Interviewer: A tryptophan sits in a loop near the start of this target, an HTH cro/C1-type domain-containing protein, and the binder is a nanobody that gathers around it.

The target reads: MTEQFSRWDSAEYLKTEEDMANYLDACMEEAGDDPAFIAKALGTIARARGMTQVARDAGLSRESLYRALSGEGNPEFGTILKVVKALGLKLHAST

The starting nanobody reads: QVQLQESGGGLVQAGGSLRLSCAASGNIRKLLGIGWYRQAPGKEREFVAAIIVAGITGYADSVKGRFTISRDNAKNTVYLQMNSLKPEDTAVYYCASDLGEYWGQGTQVTVSS

Predicted structure:
């Protein structure tokens, strides 16, 4: 059996708050109507900031944060807003 | 749910070029990025290159300047352009999604001296 090699993680490319905001904007542009896609994008940003700290700031257990952002569930919108706030992001509308 | 299929491998002389393709199908909206790995006989699988949403790319040091990763969203396909190939680039090349959630079956690249 081959030893487990390290897997690349998109979070490794998100170093600054600006990187994270630009990443989310690009994801919203690509498929912002897809809740699973956007949840996973928020999950990438959460990994970049640190899942334990983000869960604390959002008022969630680490397991609950993981499930909400896995793209496999249907988290409540209130939960998503707590995560967005915990990530230090602000939502804006444009046309 | 997502299938990844590599193509474009083959035999090429040192100094030559190949372009690998990774076509995604199924529920592709779950993909935030596609990367390439390679595994030579008797060696561990190693990262080669990745492209993610926002167009951010990353490369292993051993391939920088020789390999270019790109994507065609209309075709749901990621390409790895491999130039200035060396015998040490000989390997099975795999495409994979972020965090290794989905993998292709691999395509053989052989670079002869």
């Amino acid at each position: 059996m081959t030893e487990q090699f390290s897997r690349w993680d998109s979070a490794e490319y998100l170093k600054t708050e600006e990187d994270m905001a630009n990443y989310l904007d690009a994801c919203m542009e690509e498929a912002g109507d897809d809740p699973a896609f956007i949840a996973k994008a928020l999950g990438t940003i959460a990994r970049a900031r640190g899942m334990t700290q983000v869960a604390r700031d959002a008022g969630l257990s680490r397991e609950s944060l993981y499930r909400a952002l896995s793209g496999e569930g249907n988290p409540e919108f209130g939960t998503i807003l707590k995560v967005v706030k915990a990530l230090g992001l602000k939502l804006h509308a444009s046309t | 749910q997502v299938q990844l299929q590599e193509s474009g491998g083959g035999l090429v002389q040192a100094g030559g070029s190949l372009r690998l393709s990774c076509a995604a199908s199924g529920n592709i909206r779950k993909l935030l990025g596609i990367g390439w790995y390679r595994q030579a006989p008797g060696k561990e699988r190693e990262f080669v290159a990745a492209i993610i949403v926002a167009g951010i790319t990353g490369y292993a040091d051993s391939v920088k300047g020789r390999f270019t990763i790109s994507r065609d969203n209309a075709k749901n396909t990621v390409y790895l352009q491999m130039n200035s190939l060396k015998p040490e680039d000989t390997a099975v090349y795999y495409c994979a999604s972020d965090l290794g959630e989905y993998w292709g079956q691999g395509t053989q690249v052989t670079v002869s001296s």

How should I take what follows?

Designer: All structures and outcomes here are computed, and none is measured. Numbering runs sequentially along each chain, not by an antibody scheme. Each step makes swaps in the nanobody and is compared with the parent, the best design so far.

Interviewer: Step one is Gly58Tyr + Asp98Asn + Leu99Trp. Gly58 grazes the target's Tyr13. In CDR3, Asp98 hydrogen-bonds to its Ser10 and pairs with Arg47, while Leu99 bonds backbone to backbone with that tryptophan, Trp8.

Designer: That is a large predicted loss, with no reliable binding arrangement. Added bulk or the lost charge could be responsible.

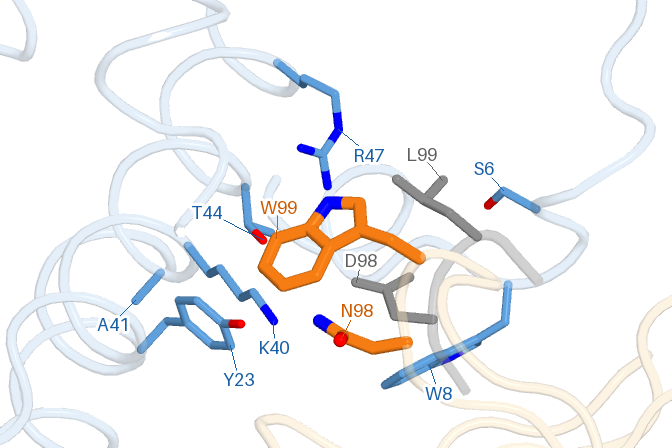
Leu99Trp and Asp98Asn near the target's Trp8 and Arg47, with old side chains gray, new ones orange and target residues blue. The close-ups each come from a single predicted structure, whose polar contacts are dashed; some don't hold up in repeat predictions, and the text doesn't count them.

Interviewer: And Asp98Glu alone, lengthening the acid that meets the target's Ser10 and Arg47?

Designer: It ranks about level, so the parent stays. Glutamate keeps the salt bridge and a hydrogen bond to Ser10, which probably makes the extra length tolerable.

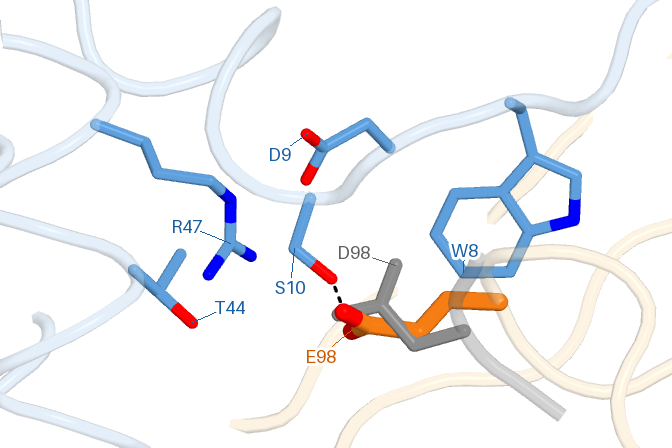
Asp98Glu beside the target's Trp8, Ser10 and Arg47.

Interviewer: In CDR2, take Ile52Leu + Ile56Phe + Gly58Asn. Ile52 lies against the target's Trp8, Ser10, Tyr13 and Tyr23, Ile56 rests on Tyr13, and Gly58 just brushes it.

Designer: Together they are expected to hurt. The model finds no dependable placement, so contacts cannot say which swap is responsible.

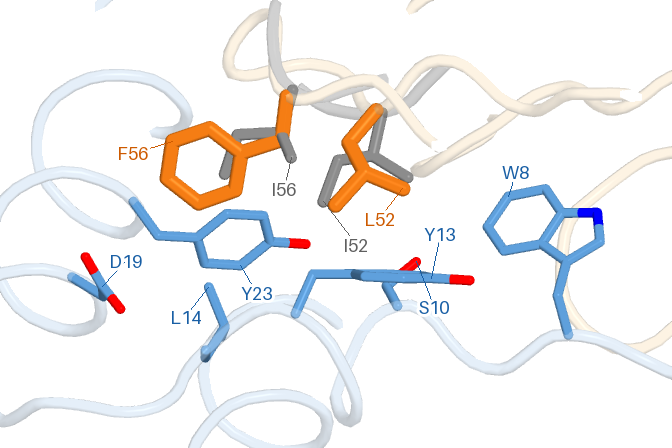
Ile52Leu and Ile56Phe near the target's Tyr13 and Tyr23.

Interviewer: What about Leu32Asp + Ile34Leu in CDR1? Leu32 sits against the target's Phe37, Lys40 and Ala41, and Ile34 hardly reaches Trp8.

Designer: The pair is a predicted gain and becomes the parent. Asp32 hydrogen-bonds to the target's Ser10 and Tyr23, while Leu34 remains marginal. Two hydroxyls plausibly suit a carboxylate, though this step cannot divide the credit.

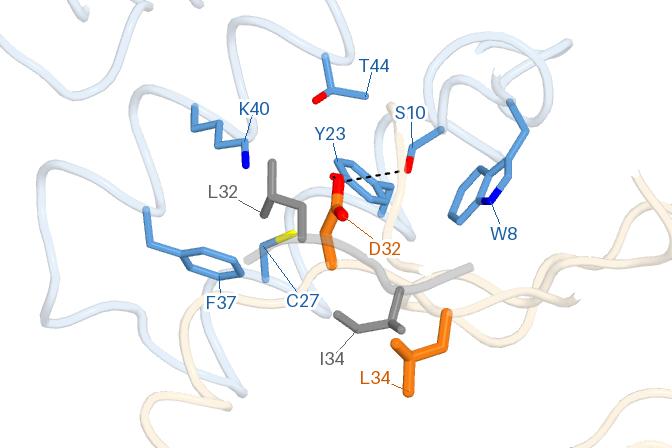
Leu32Asp and Ile34Leu with the target's Trp8, Ser10, Tyr23 and Phe37.

Interviewer: Next is Ile56Phe by itself, where isoleucine touches only the target's Tyr13.

Designer: This is predicted to bind better and is carried forward. The ring keeps Tyr13 and extends to Leu14, Asp19 and Tyr23, apparently covering surface that isoleucine cannot reach.

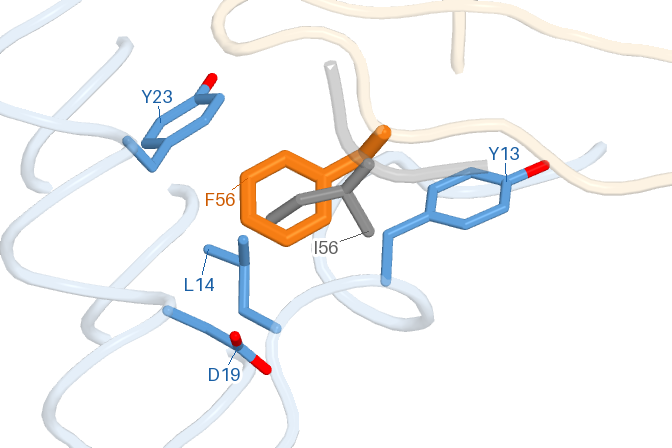
Ile56Phe among the target's Tyr13, Leu14, Asp19 and Tyr23.

Interviewer: Then Ile52Leu + Leu99Glu. Ile52 sits among the target's Trp8, Ser10, Tyr13 and Tyr23, and Leu99 holds Trp8's backbone and leans on Asp9.

Designer: It ranks far worse. Leu52 loses Tyr23, and Glu99 trades its old contacts for a backbone hydrogen bond with the target's Arg7. Either disturbance could matter.

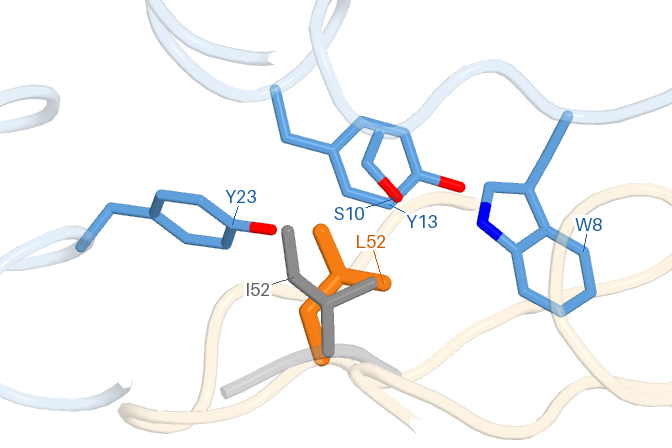
Ile52Leu with the target's Trp8, Ser10, Tyr13 and Tyr23.

Interviewer: How does Asp32Leu + Asp98Glu fare? Both aspartates hydrogen-bond to the target's Ser10, and Asp32 also to Tyr23.

Designer: It is a predicted loss. Glu98 forms a salt bridge to the target's Arg47, but Leu32 returns to Phe37 and Lys40. Giving up the bonds at 32 is the likelier cost, since Glu98 was neutral earlier.

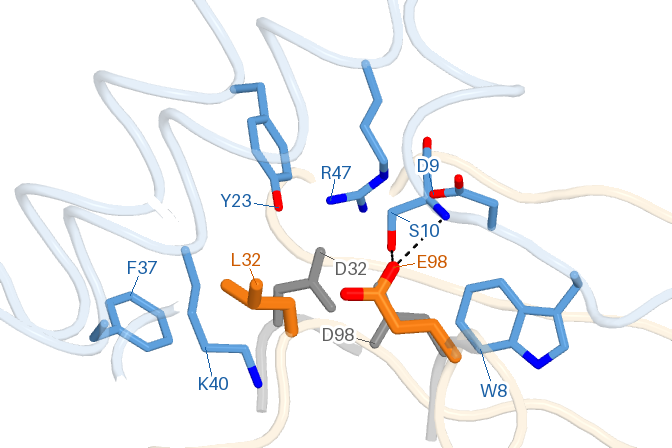
Asp98Glu and Asp32Leu with the target's Ser10, Tyr23, Phe37 and Arg47.

Interviewer: Consider Lys30Arg + Val53Pro + Phe56Arg. Lys30 skims the target's Phe37, Lys40 and Glu72, Val53 meets its Tyr23, Ala26 and Glu30, and Phe56 covers the patch around Leu14.

Designer: These are expected to hurt badly. Arg30 finds no lasting partner, and Pro53 touches the target's Tyr23 and Cys27. Arg56 pairs with Asp19 but leaves Leu14 and Tyr23. A salt bridge may be poor payment for the ring's coverage, and proline may also strain the loop.

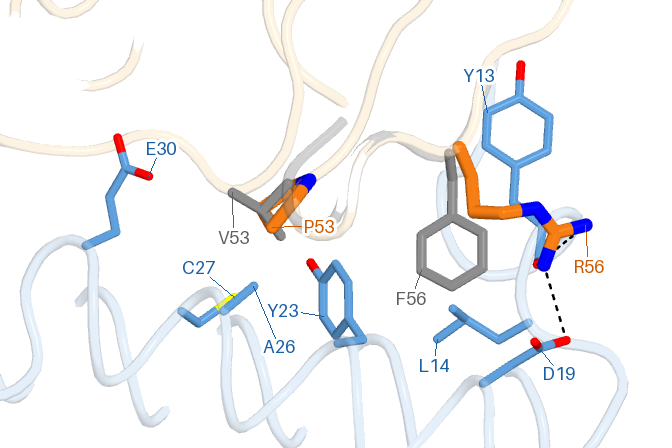
Val53Pro and Phe56Arg near the target's Leu14, Asp19, Tyr23 and Cys27.

Interviewer: Now Asp32Leu + Ile52Leu + Leu99Glu. Asp32 and Ile52 both meet the target's Ser10 and Tyr23, and Leu99 lies along Trp8 and Asp9.

Designer: The predicted loss is large. Leu32 shifts to the target's Phe37, Lys40 and Ala41, Leu52 drops Tyr13, and Glu99 makes only glancing contact. Several anchors seem to loosen together.

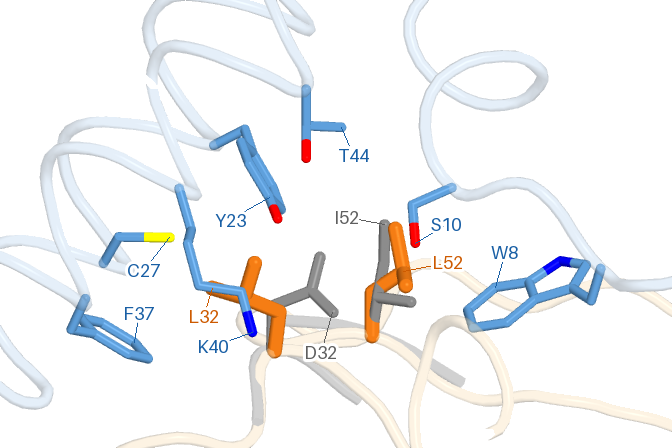
Ile52Leu and Asp32Leu with the target's Trp8, Ser10, Tyr23 and Phe37.

Interviewer: What of just Asp32Leu + Ile52Leu, at those two neighbors of the target's Ser10 and Tyr23?

Designer: That too is predicted to bind far worse, and no trustworthy arrangement emerges. A large drop evidently does not require Glu99.

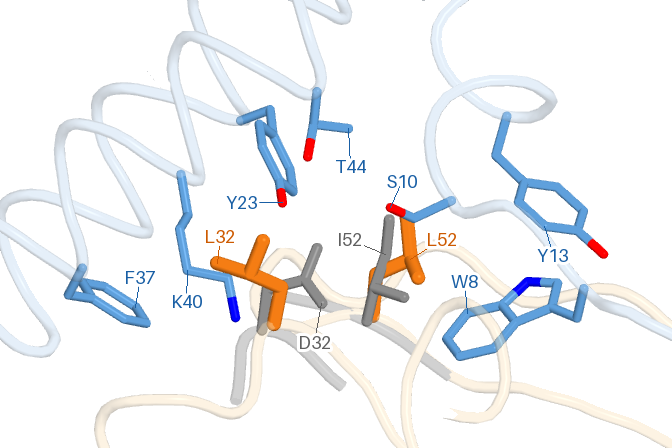
Asp32Leu and Ile52Leu near the target's Ser10, Tyr13 and Tyr23.

Interviewer: And Ile52Leu alone, between the target's Trp8, Ser10, Tyr13 and Tyr23?

Designer: It ranks worse. Leucine keeps the first three but misses Tyr23. The two side chains are equally large and similarly greasy, so shape is the likely issue: isoleucine branches nearer the backbone and seems to fit this aromatic cluster better.

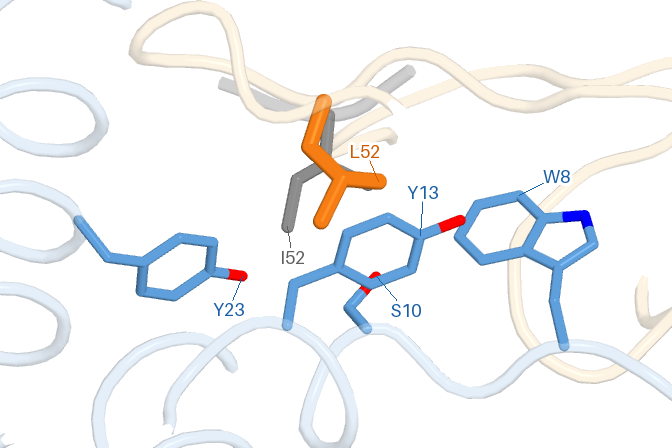
Ile52Leu amid the target's Trp8, Ser10, Tyr13 and Tyr23.

Interviewer: In CDR1 comes Arg29Tyr + Leu34Phe. Arg29 rests on the target's Ala31 and pairs with Asp33, while Leu34 scarcely meets Trp8.

Designer: The combination is expected to hurt. Tyr29 keeps Ala31 but cannot form the salt bridge, and Phe34 gets no more hold on Trp8. The acidic loop probably prefers a positive partner, although neither swap is isolated.

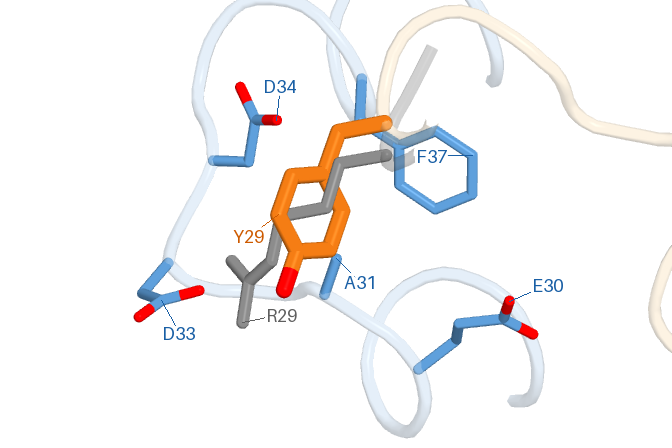
Arg29Tyr near the target's Ala31, Asp33 and Asp34.

Interviewer: What does Asp32Leu do alone, replacing the hydrogen-bond partner of the target's Ser10 and Tyr23?

Designer: The design is predicted to bind worse. Leucine settles against the target's Phe37, Lys40 and Ala41 again. With the nanobody's Leu34 unchanged, this isolates position 32 and suggests the polar bonds are worth more than that packing.

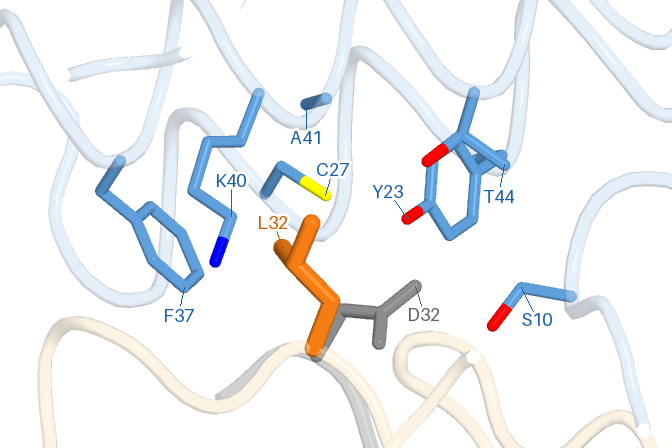
Asp32Leu with the target's Ser10, Tyr23, Phe37 and Lys40.

Interviewer: Take Phe56Ile + Glu101Leu. Phe56 spans the target's Tyr13, Leu14, Asp19 and Tyr23, and Glu101 in CDR3 pairs with Lys40 while lying near Glu72.

Designer: A predicted loss follows. Ile56 touches only Tyr13, and Leu101 has no stable partner. The shrunken contact at 56 fits the earlier single swap, but the lost salt bridge may contribute.

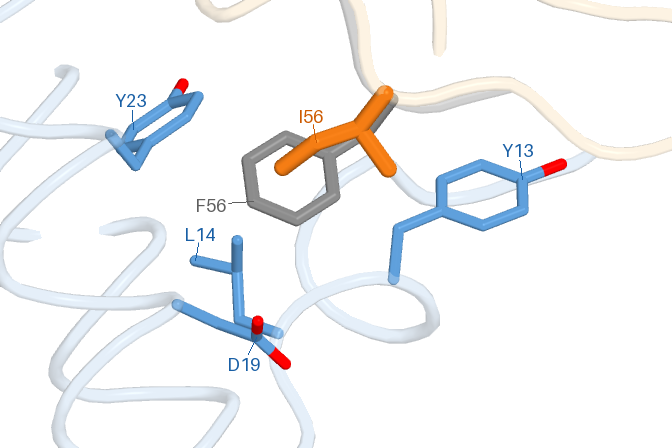
Phe56Ile beside the target's Tyr13, Leu14, Asp19 and Tyr23.

Interviewer: Next, Asp32Leu + Ala54Gly + Asp98Glu. Both aspartates bond to the target's Ser10, and Ala54 in CDR2 brushes Asn22, Tyr23 and Ala26.

Designer: The ranking is essentially unchanged, and the parent stays. Leu32 meets the target's Phe37 and Lys40, Glu98 pairs with Arg47, and Gly54 grazes Ala26. The same swaps without glycine ranked worse, so it seems to compensate here, though its contacts do not explain how.

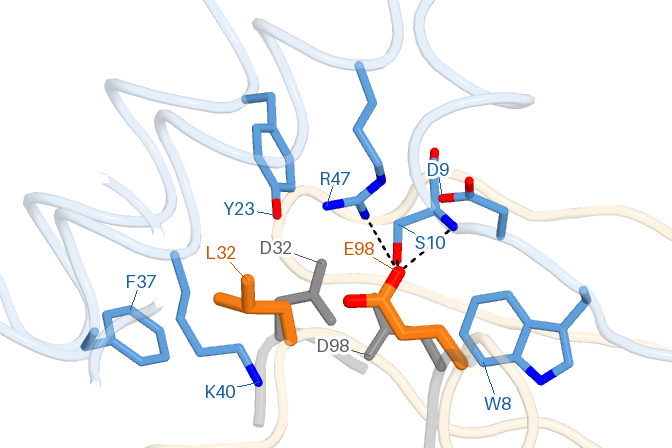
Asp98Glu and Asp32Leu near the target's Ser10, Lys40 and Arg47.

Interviewer: How about Ala54Gly + Asp98Tyr + Leu99Glu? Ala54 lightly touches the target's helix around Ala26. Asp98 meets Trp8 and Ser10, close to the like charge of Asp9, and Leu99 holds Trp8's backbone.

Designer: This ranks better and becomes the parent. Tyr98 lies along the target's Trp8, Asp9 and Ser10, hydrogen-bonding to Asp9, Arg47 and Ser10's backbone. Gly54 and Glu99 make only faint contact, while the nanobody's Lys30 gains a salt bridge to the target's Asp34. Tyrosine plausibly helps by offering a ring and a hydroxyl without charge repulsion, but the credit belongs to the trio.

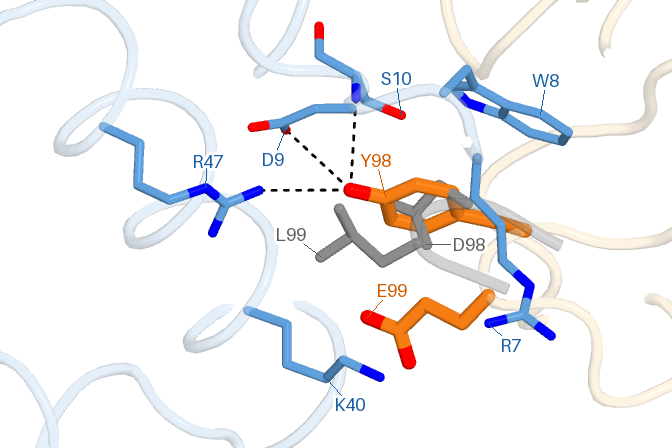
Asp98Tyr and Leu99Glu with the target's Arg7, Trp8, Asp9, Ser10 and Arg47.

Interviewer: Then Ser97Thr + Tyr98Leu. Ser97 barely reaches the target's Trp8, and Tyr98 has those bonds to Asp9, Ser10 and Arg47.

Designer: It is expected to hurt greatly. Leu98 retains only Trp8, Thr97 has no consistent contact, and the nanobody's Tyr37 leaves the target's Arg7 and Trp8. Leucine's side chain cannot hydrogen-bond, a likely cost, though threonine may share the blame.

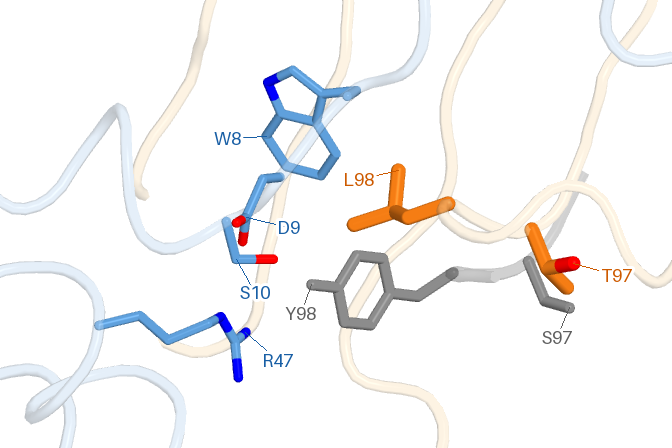
Tyr98Leu and Ser97Thr near the target's Trp8, Asp9, Ser10 and Arg47.

Interviewer: What does Asp32Leu + Ile52Leu do in this parent? Both residues meet the target's Ser10 and Tyr23, and Ile52 also Tyr13.

Designer: It ranks far worse, and the nanobody shifts on the target. Leu32 moves to Phe37, Lys40 and Ala41, and Leu52 keeps only the tyrosines. Both let go of Ser10, suggesting they help set the binder's position.

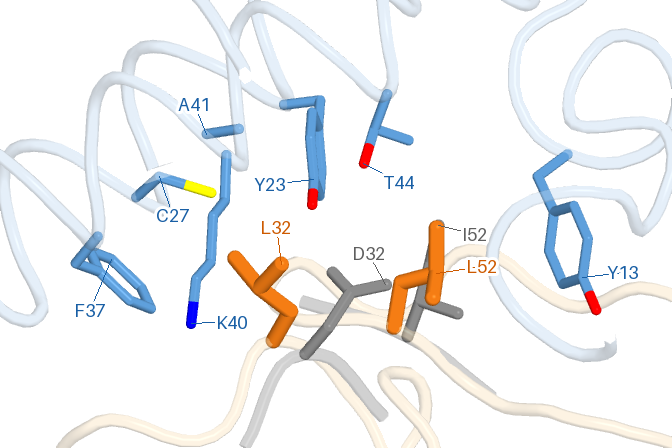
Asp32Leu and Ile52Leu with the target's Tyr13, Tyr23, Phe37 and Lys40.

Interviewer: And Arg29Asn + Phe56Met + Gly58Tyr? Arg29 engages the target's Glu30, Ala31 and Asp33, Phe56 covers Leu14, Asp19 and Tyr23, and Gly58 grazes Tyr13.

Designer: The predicted loss is large, with no convincing placement to inspect. Removing a charge, removing a ring or crowding position 58 could each contribute.

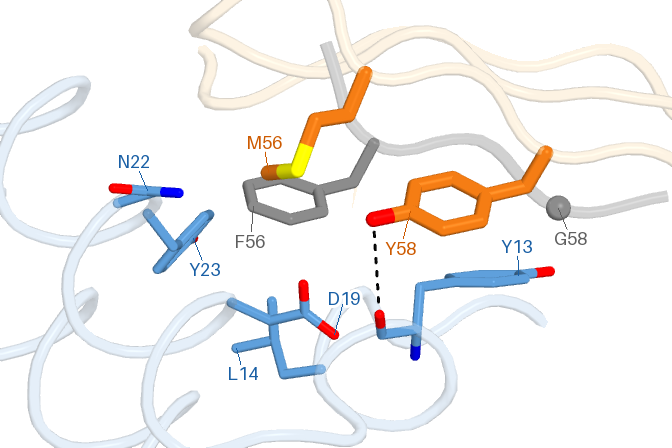
Phe56Met and Gly58Tyr near the target's Tyr13, Leu14 and Tyr23.

Interviewer: Which design comes out best overall?

Designer: The one carrying Leu32Asp + Ile34Leu + Ala54Gly + Ile56Phe + Asp98Tyr + Leu99Glu. It ranks far better than the start, with moderate confidence in its predicted interface.

Its sequence is: QVQLQESGGGLVQAGGSLRLSCAASGNIRKLDGLGWYRQAPGKEREFVAAIIVGGFTGYADSVKGRFTISRDNAKNTVYLQMNSLKPEDTAVYYCASYEGEYWGQGTQVTVSS

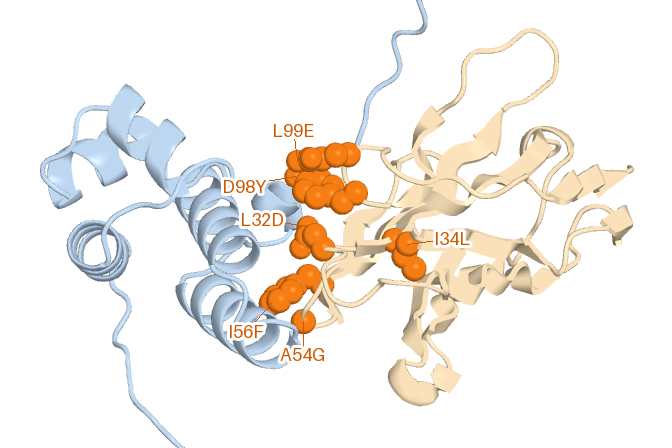
The whole final complex, with the target pale blue, the binder pale orange and side chains that differ from the start as orange spheres.

Interviewer: So what does this target want from a binder?

Designer: The predictions favor a close fit around its Ser10, Tyr13 and Tyr23. Single swaps support aspartate at binder position 32 to accept hydrogen bonds, isoleucine at 52 for shape, and phenylalanine at 56 to reach Leu14.

With less direct evidence, they favor tyrosine at 98 for the target's Asp9, Ser10 and Arg47, and positive side chains at 29 and 30 for its Asp33 and Asp34. The nanobody's framework residues Tyr37, Arg45, Phe47 and Trp103 together cover the target's Phe5 and Trp8, though no swap tests them.

The predictions argue against leucine at 32 or 52, and especially at both. Dropping the ring at 56, putting leucine at 98, removing the charge at 29 and enlarging Gly58 also look risky, but those appear only in combined swaps.